Changing a minibinder against a Costars domain-containing protein

The target, a Costars domain-containing protein from Agaricales: MSAIKEFGVVDNSTGKYTIAYGILFEKTANTLEALNGTLRAAKKQKKVAFEKELLMMPNDRDVQVVLLEA

The starting minibinder, 91 residues long: SNEEEKEQRKLVKELVKILRKAFKKFKKYLKKRGEFPKKTRKKVENVFKSEVKLVYDLDAKELRENGEDIVEDLIYQFKAIEKRAKEEKNQ

Here is the predicted structure of the unmutated complex.
């Protein structure tokens, strides 16, 4: 849930928390394996947004993950 | 279509075989280095299972376009688990 709020930044134009996928991956490495699967499920539930269907390291390290709800 | 579904199943079978080989190779690597305690083994296995599940969820187009990247992603995640396990030992 809250890792994007904890480690991300607020985008001034939208007011929403955002974080680069690579940063989120590194910050959650101790507590979450398979982050990309978790984010794919969250995207399908419209809890987060990002401009890929599936995030993959290392190529997608700079893709922004935006928190959509609470 | 039926042809798209047949191609998807073929591509899934091939990719899962590659992912399983990478999983077995990494388990062997960890055993050789003494860095495969039960906790780390379980994390590596969970990532493998998660990646296989994602592969079954992709259509043929996604599999054709992303197959190599998916293999690289699995290996990257395995190495991240190893790195974190080493850091925990040193702390």
């Amino acid at each position: 849930m809250s890792a994007i709020k904890e480690f991300g930044v607020v985008d001034n134009s939208t007011g929403k928390y955002t974080i680069a996928y690579g940063i989120l991956f590194e910050k959650t490495a101790n507590t979450l394996e398979a982050l990309n699967g978790t984010l794919r499920a969250a995207k399908k539930q419209k809890k987060v947004a990002f401009e890929k269907e599936l995030l993959m390291m290392p190529n997608d390290r700079d893709v922004q993950v935006v928190l959509l709800e609470a | 279509s039926n042809e798209e579904e047949k191609e998807q199943r073929k591509l899934v079978k091939e990719l899962v075989k590659i992912l399983r080989k990478a999983f077995k190779k990494f388990k062997k690597y960890l055993k050789k280095r003494g860095e495969f305690p039960k906790k780390t083994r379980k994390k590596v296995e969970n990532v493998f299972k998660s990646e296989v599940k994602l592969v079954y969820d992709l259509d043929a187009k996604e599999l054709r376009e992303n197959g190599e990247d998916i293999v690289e992603d699995l290996i990257y995640q395995f190495k991240a688990i190893e790195k974190r396990a080493k850091e925990e030992k040193n702390q």

The target site combines helical residues, including F25, N36, R40 and K44, with loops carrying E33 and the largely nonpolar stretch from L54 to P58. The binder meets it with helices 2 and 3.

All structures and binding outcomes here come from computation, not experiment. Each mutant is built on and compared with the template, the best design so far, and its changes carry forward only if it ranks better. Residues belong to the binder unless marked as the target's.

What do E51Y in helix 2 and E62S in helix 3 do?

Prediction: The mutant ranks far worse. E51 only grazes target N36, whereas Y51 rests against target A34, and I70 gains contact with target L54. Position 62 stays at the fringe of target E53. These contacts do not explain the drop.

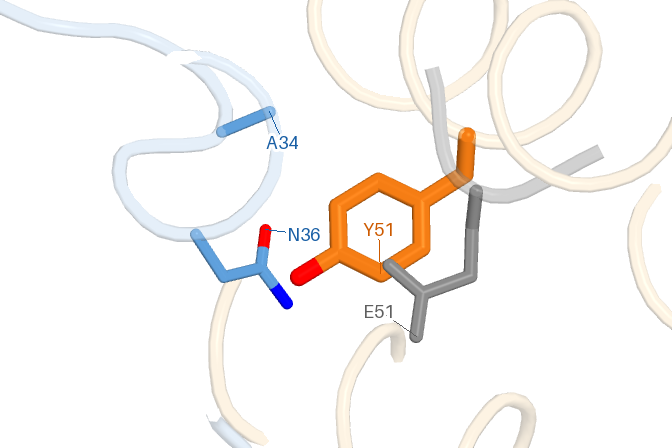
E51Y beside target A34 and N36, with the old side chain gray, the new one orange and target residues blue. Throughout, dashed lines are the polar contacts of just the one model drawn; some don't hold up in repeat predictions, and the text doesn't count them.

How does D73E in helix 3 fare?

Prediction: Binding is far less likely, by the model. D73 lies against target M56 and hydrogen-bonds to target N36 and the M57 backbone. The mutant cannot be placed reliably. Glutamate keeps the charge, so its extra length probably spoils a close polar fit.

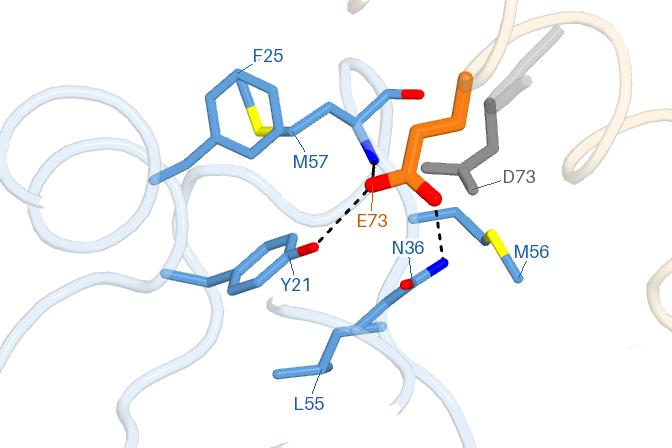
D73E among target F25, N36, M56 and M57.

What follows from V16I in helix 1 and G67A in helix 3?

Prediction: Predicted binding is weaker. Neither position keeps contact with the target before or after, so any cause is presumably indirect.

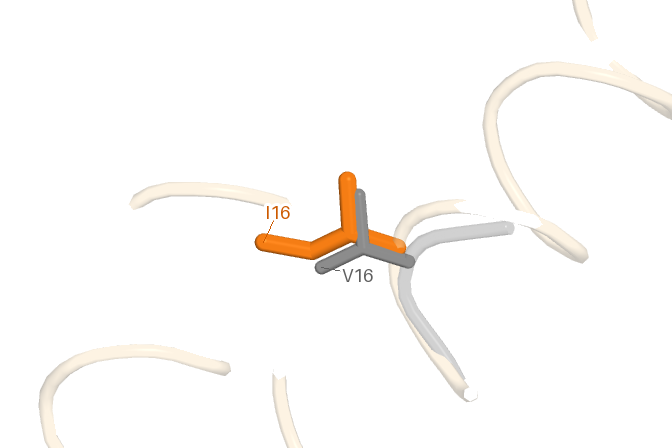
V16I, with no target residue near enough to draw.

What about K43R in helix 2 with K86V in helix 3?

Prediction: Predicted affinity is higher, and this becomes the template. K43 merely brushes target N30 and E33, while R43 forms a salt bridge with target E33 and hydrogen-bonds to the backbone of target A29 and L32. Arginine's broad, donor-rich tip plausibly suits these clustered oxygens. Position 86 stays off the interface, though the two changes are not separated.

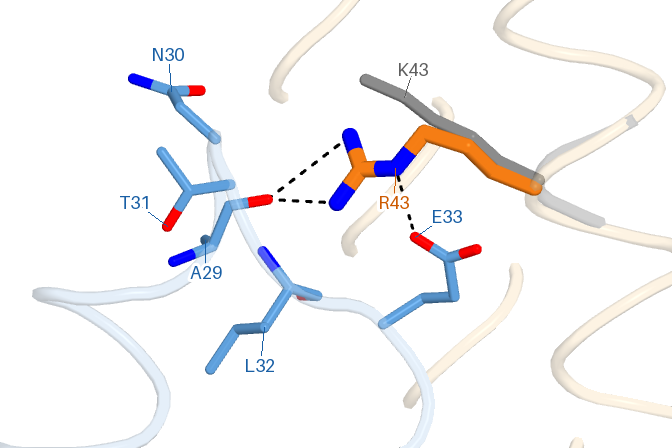
K43R beside target A29, L32 and E33.

How do S50H in helix 2 and Y76K in helix 3 affect the design?

Prediction: They are predicted to weaken binding greatly. S50 sits just within reach of target A34 and G37, and Y76 nestles against target F25, M57 and P58. No dependable bound arrangement emerges for the mutant. Histidine may crowd the interface, or charged lysine may suit the nonpolar patch poorly.

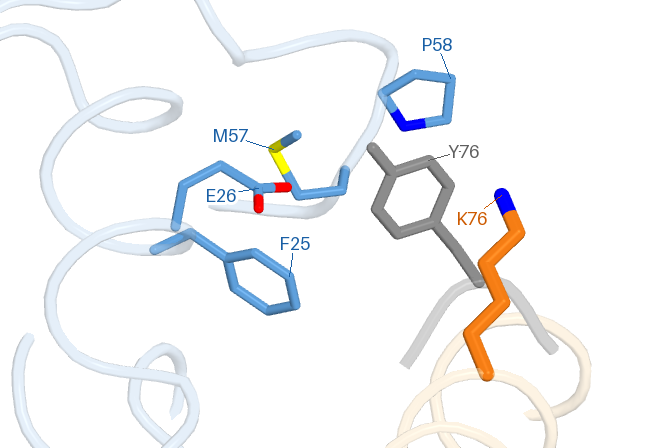
Y76K beside target F25, M57 and P58.

What happens with D69F and A80S, both in helix 3?

Prediction: The mutant ranks better and becomes the template. D69 touches target M56 and hydrogen-bonds to target N59; F69 gives up that bond and lies against both. S80, like alanine, contacts target F25. Covering the methionine with a nonpolar group may help, but neither change is tested alone.

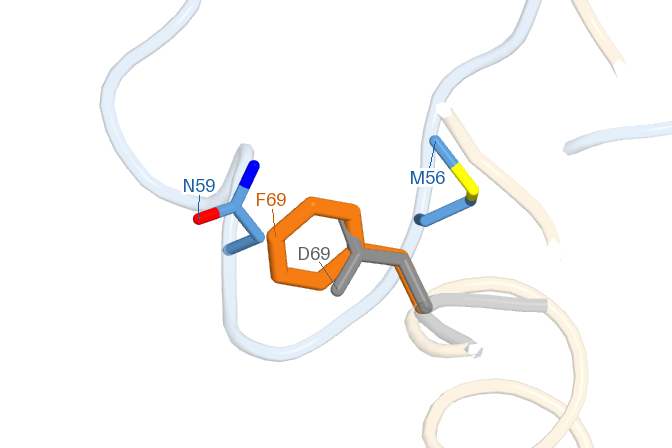
D69F beside target M56 and N59.

What does Y76F in helix 3 do?

Prediction: Predicted affinity is about the same. Both rings contact target F25, M57 and P58, suggesting that the hydroxyl adds little. The template keeps Y76.

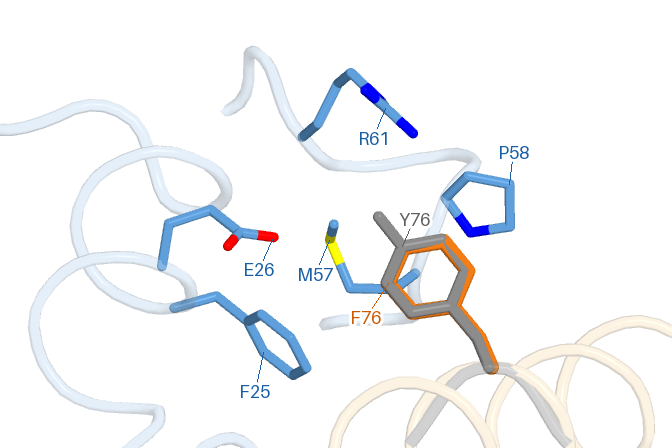
Y76F among target F25, M57, P58 and R61.

And Y76F together with I81E, also in helix 3?

Prediction: Predicted binding is much weaker. F76 keeps the ring's contacts and is neutral alone, which points to I81E. Where I81 skims target E33, E81 brings a like charge close. E51 gains a hydrogen bond to target N36, but R43 loses its salt bridge and both backbone bonds, consistent with repulsion unsettling that region.

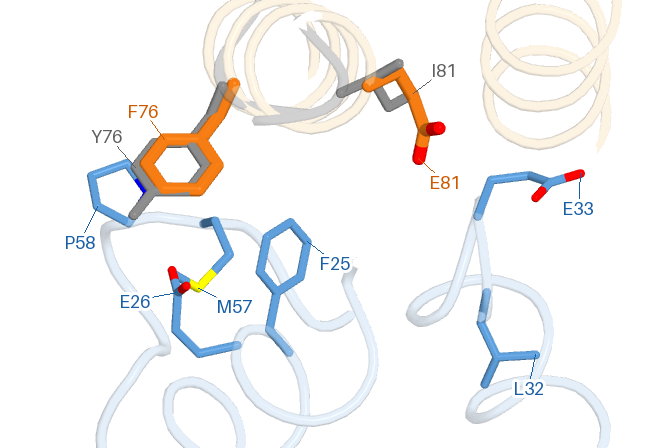
Y76F and I81E with target F25, E33, M57 and P58.

How do L58D, in a loop, and N66W, in helix 3, fare?

Prediction: By the model, this mutant is far less likely to bind. L58 lightly touches target R40 and L54, and N66 rests on target M56. The mutant's placement is uncertain, so either the new charge or tryptophan's bulk could be responsible.

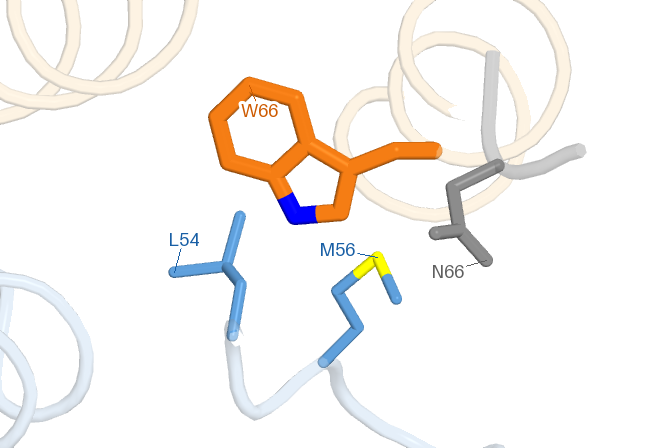
N66W laid onto the template's pose, beside target L54 and M56.

What comes of S80Y and R84M in helix 3?

Prediction: Predicted affinity is lower. Y80 extends the contact with target F25 to target E26 and A29. M84 keeps target A29 and adds target N30, but cannot form arginine's salt bridge to target E26. R43 also loses its bond to target L32. The added packing apparently fails to repay such losses.

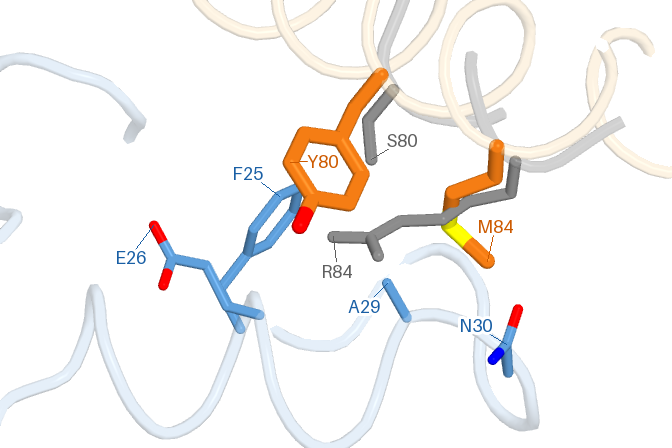
S80Y and R84M with target F25, E26, A29 and N30.

What is the effect of E62Q and E72K in helix 3?

Prediction: The rank hardly moves, and the template stands. Q62 removes a like charge near target E53 but retains little contact. E72 leans on target P58, whereas K72 only grazes target M57. The effects may be small or may cancel.

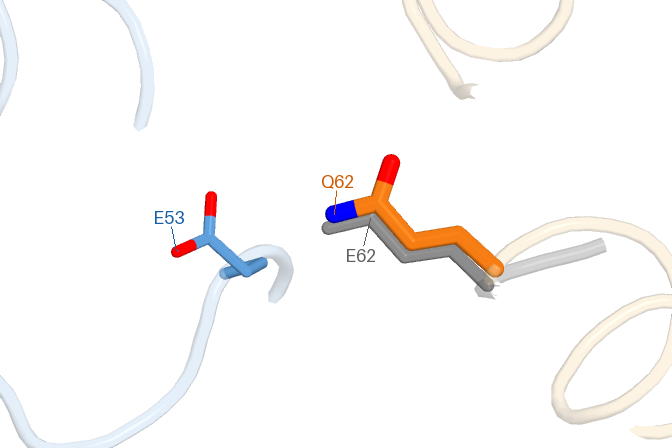
E62Q beside target E53.

What about F69M and I70M in helix 3?

Prediction: Predicted binding is essentially unchanged, so neither is kept. M69 preserves the contacts with target M56 and N59, suggesting that a ring is not essential. I70 scarcely reaches target M56, while M70 meets target L54 and M56, but contacts with target R40 and E53 are lost elsewhere.

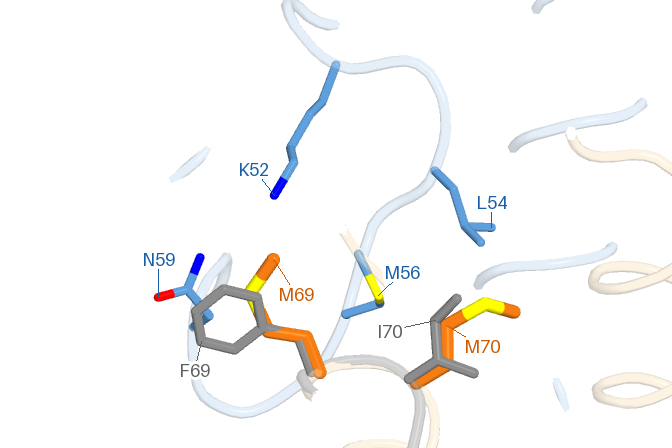
F69M and I70M with target L54, M56 and N59.

How does the design respond to N46P in helix 2 and I70L in helix 3?

Prediction: It ranks far worse. L70 settles more fully onto target M56, but P46 loses asparagine's hydrogen bond and packing with target E33, and R43 loses contacts nearby. Proline lacks a backbone NH and may also distort the helix.

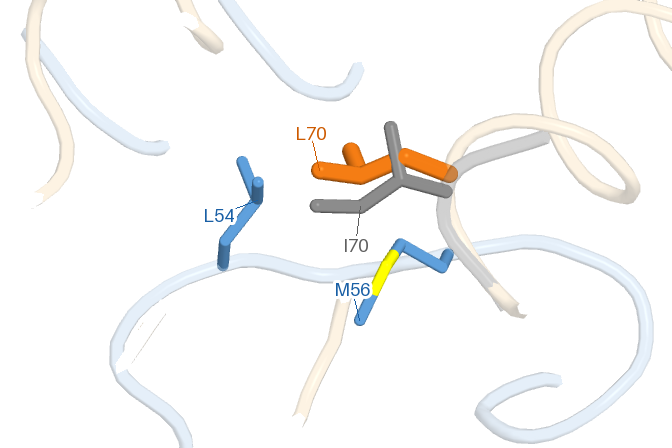
I70L beside target L54 and M56.

What does N46D in helix 2 do alone?

Prediction: It is predicted to weaken binding. Aspartate matches asparagine's size but cannot donate the hydrogen bond to target E33, and probably repels it. That contact disappears, as do hydrogen bonds from R43 to target L32 and from Q77 to target N36.

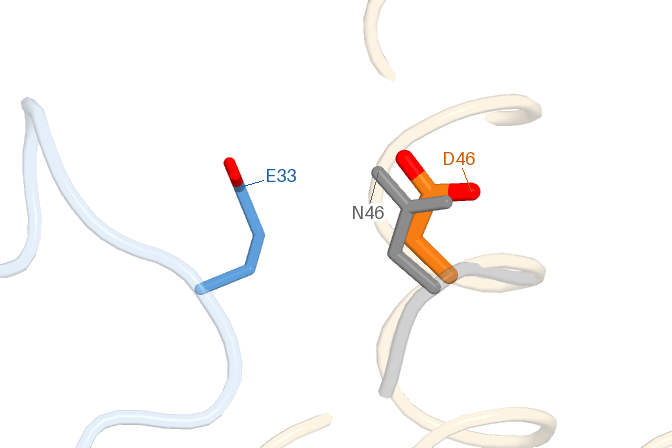
N46D beside target E33.

What follows from L54F in helix 2 and I81M in helix 3?

Prediction: Predicted affinity is much lower. F54 adds target N36 to leucine's contacts with target G37, R40 and L54, and position 81 shifts from skimming target E33 to resting on target A29. Despite other gains, R43 loses its salt bridge and its bond to target L32. The changes may nudge the binder out of register.

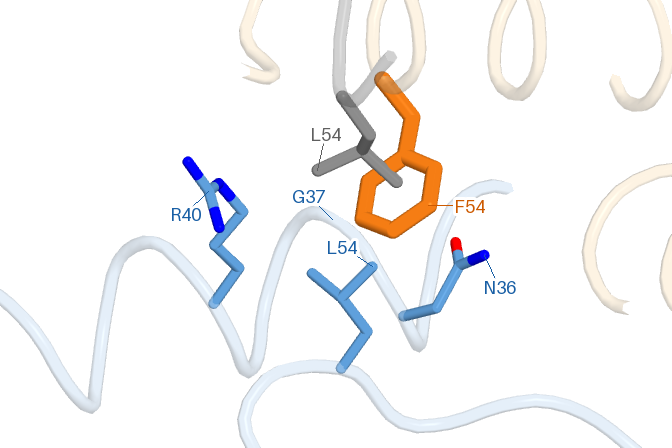
L54F among target N36, G37, R40 and L54.

And L54F paired with E51Q, both in helix 2?

Prediction: This mutant ranks far worse. Q51, like glutamate, hardly reaches target N36, while F54 spreads onto target N36 and M56. Q77 loses hydrogen bonds to target N36 and the A34 backbone, so the ring may be crowding a polar region.

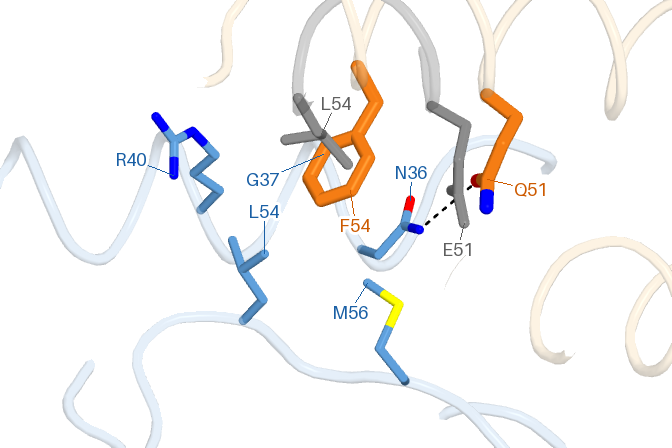
L54F and E51Q with target N36, G37, R40, L54 and M56.

How do E51F in helix 2 and E72T in helix 3 fare?

Prediction: The model makes binding far less likely. Position 51 remains marginal to target N36, and T72 trades firm contact with target P58 for glancing ones with target M57 and P58. Contacts elsewhere come and go, leaving no clear cause.

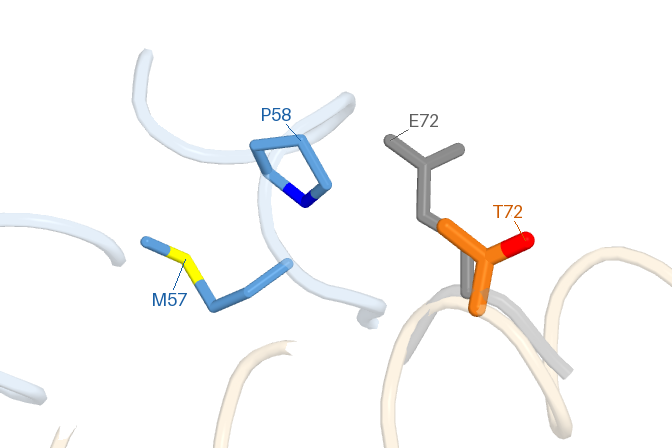
E72T beside target M57 and P58.

What happens with E62P and Y76F in helix 3?

Prediction: The mutant ranks about level with the template, which stays. P62 still touches target E53, without the like charge, and F76 retains target F25, M57 and P58. Proline may be tolerated because it sits near the start of the helix.

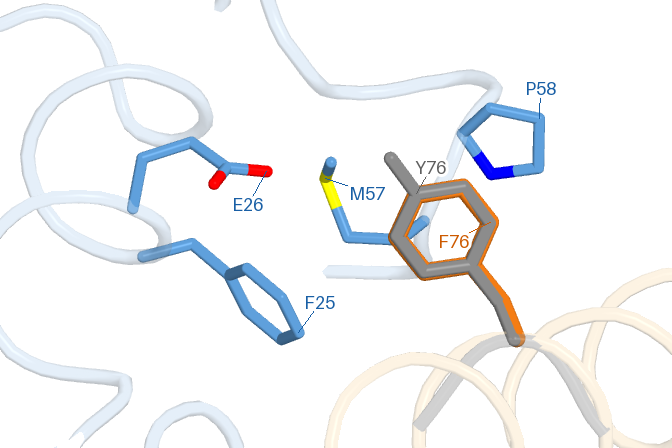
Y76F beside target F25, M57 and P58.

What does L54Q in helix 2 do?

Prediction: Predicted binding is stronger, and the change is kept. Q54 still lies against target G37 and L54, and now hydrogen-bonds to target R40. E51 also gains a hydrogen bond to target N36, and I70 closes onto target M56. A slim side chain with a polar tip seems to suit this partly charged surface.

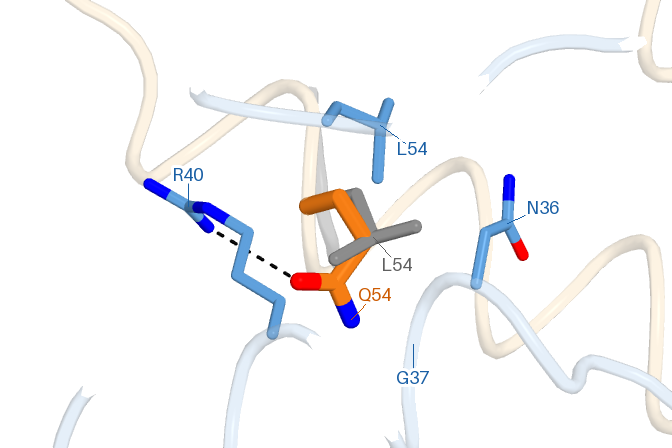
L54Q among target N36, G37, R40 and L54.

The best design carries K43R, L54Q, D69F, A80S and K86V, and ranks far better than the start, with a confidently modelled interface: SNEEEKEQRKLVKELVKILRKAFKKFKKYLKKRGEFPKKTRKRVENVFKSEVKQVYDLDAKELRENGEFIVEDLIYQFKSIEKRAVEEKNQ

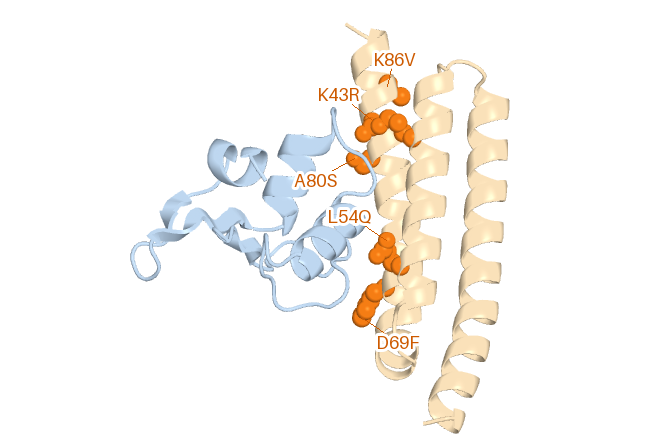
The final complex, with the target pale blue, the binder pale orange and the changed side chains as orange spheres.

Along helix 2, the predictions favor polar partners for the target's charges: arginine at 43 and asparagine at 46 for target E33, and glutamine at 54 for target R40. Along helix 3, they favor a short aspartate at 73 for target N36 and the M57 backbone, tyrosine or phenylalanine at 76 for the patch around target F25, and probably a nonpolar side chain at 69 over target M56. D57, Q77 and R84 add polar links to target R40 and K44, N36, and E26 respectively, though none is tested alone.

The predictions disfavor acids at 46 or 81 near target E33, and a longer acid at 73. Phenylalanine at 54, proline at 46 and replacements of E51 also rank poorly, although only seen in pairs. Extra bulk often adds contacts yet lowers predicted affinity, so the safer choice appears to be packing that preserves the hydrogen bonds around target E33 and N36.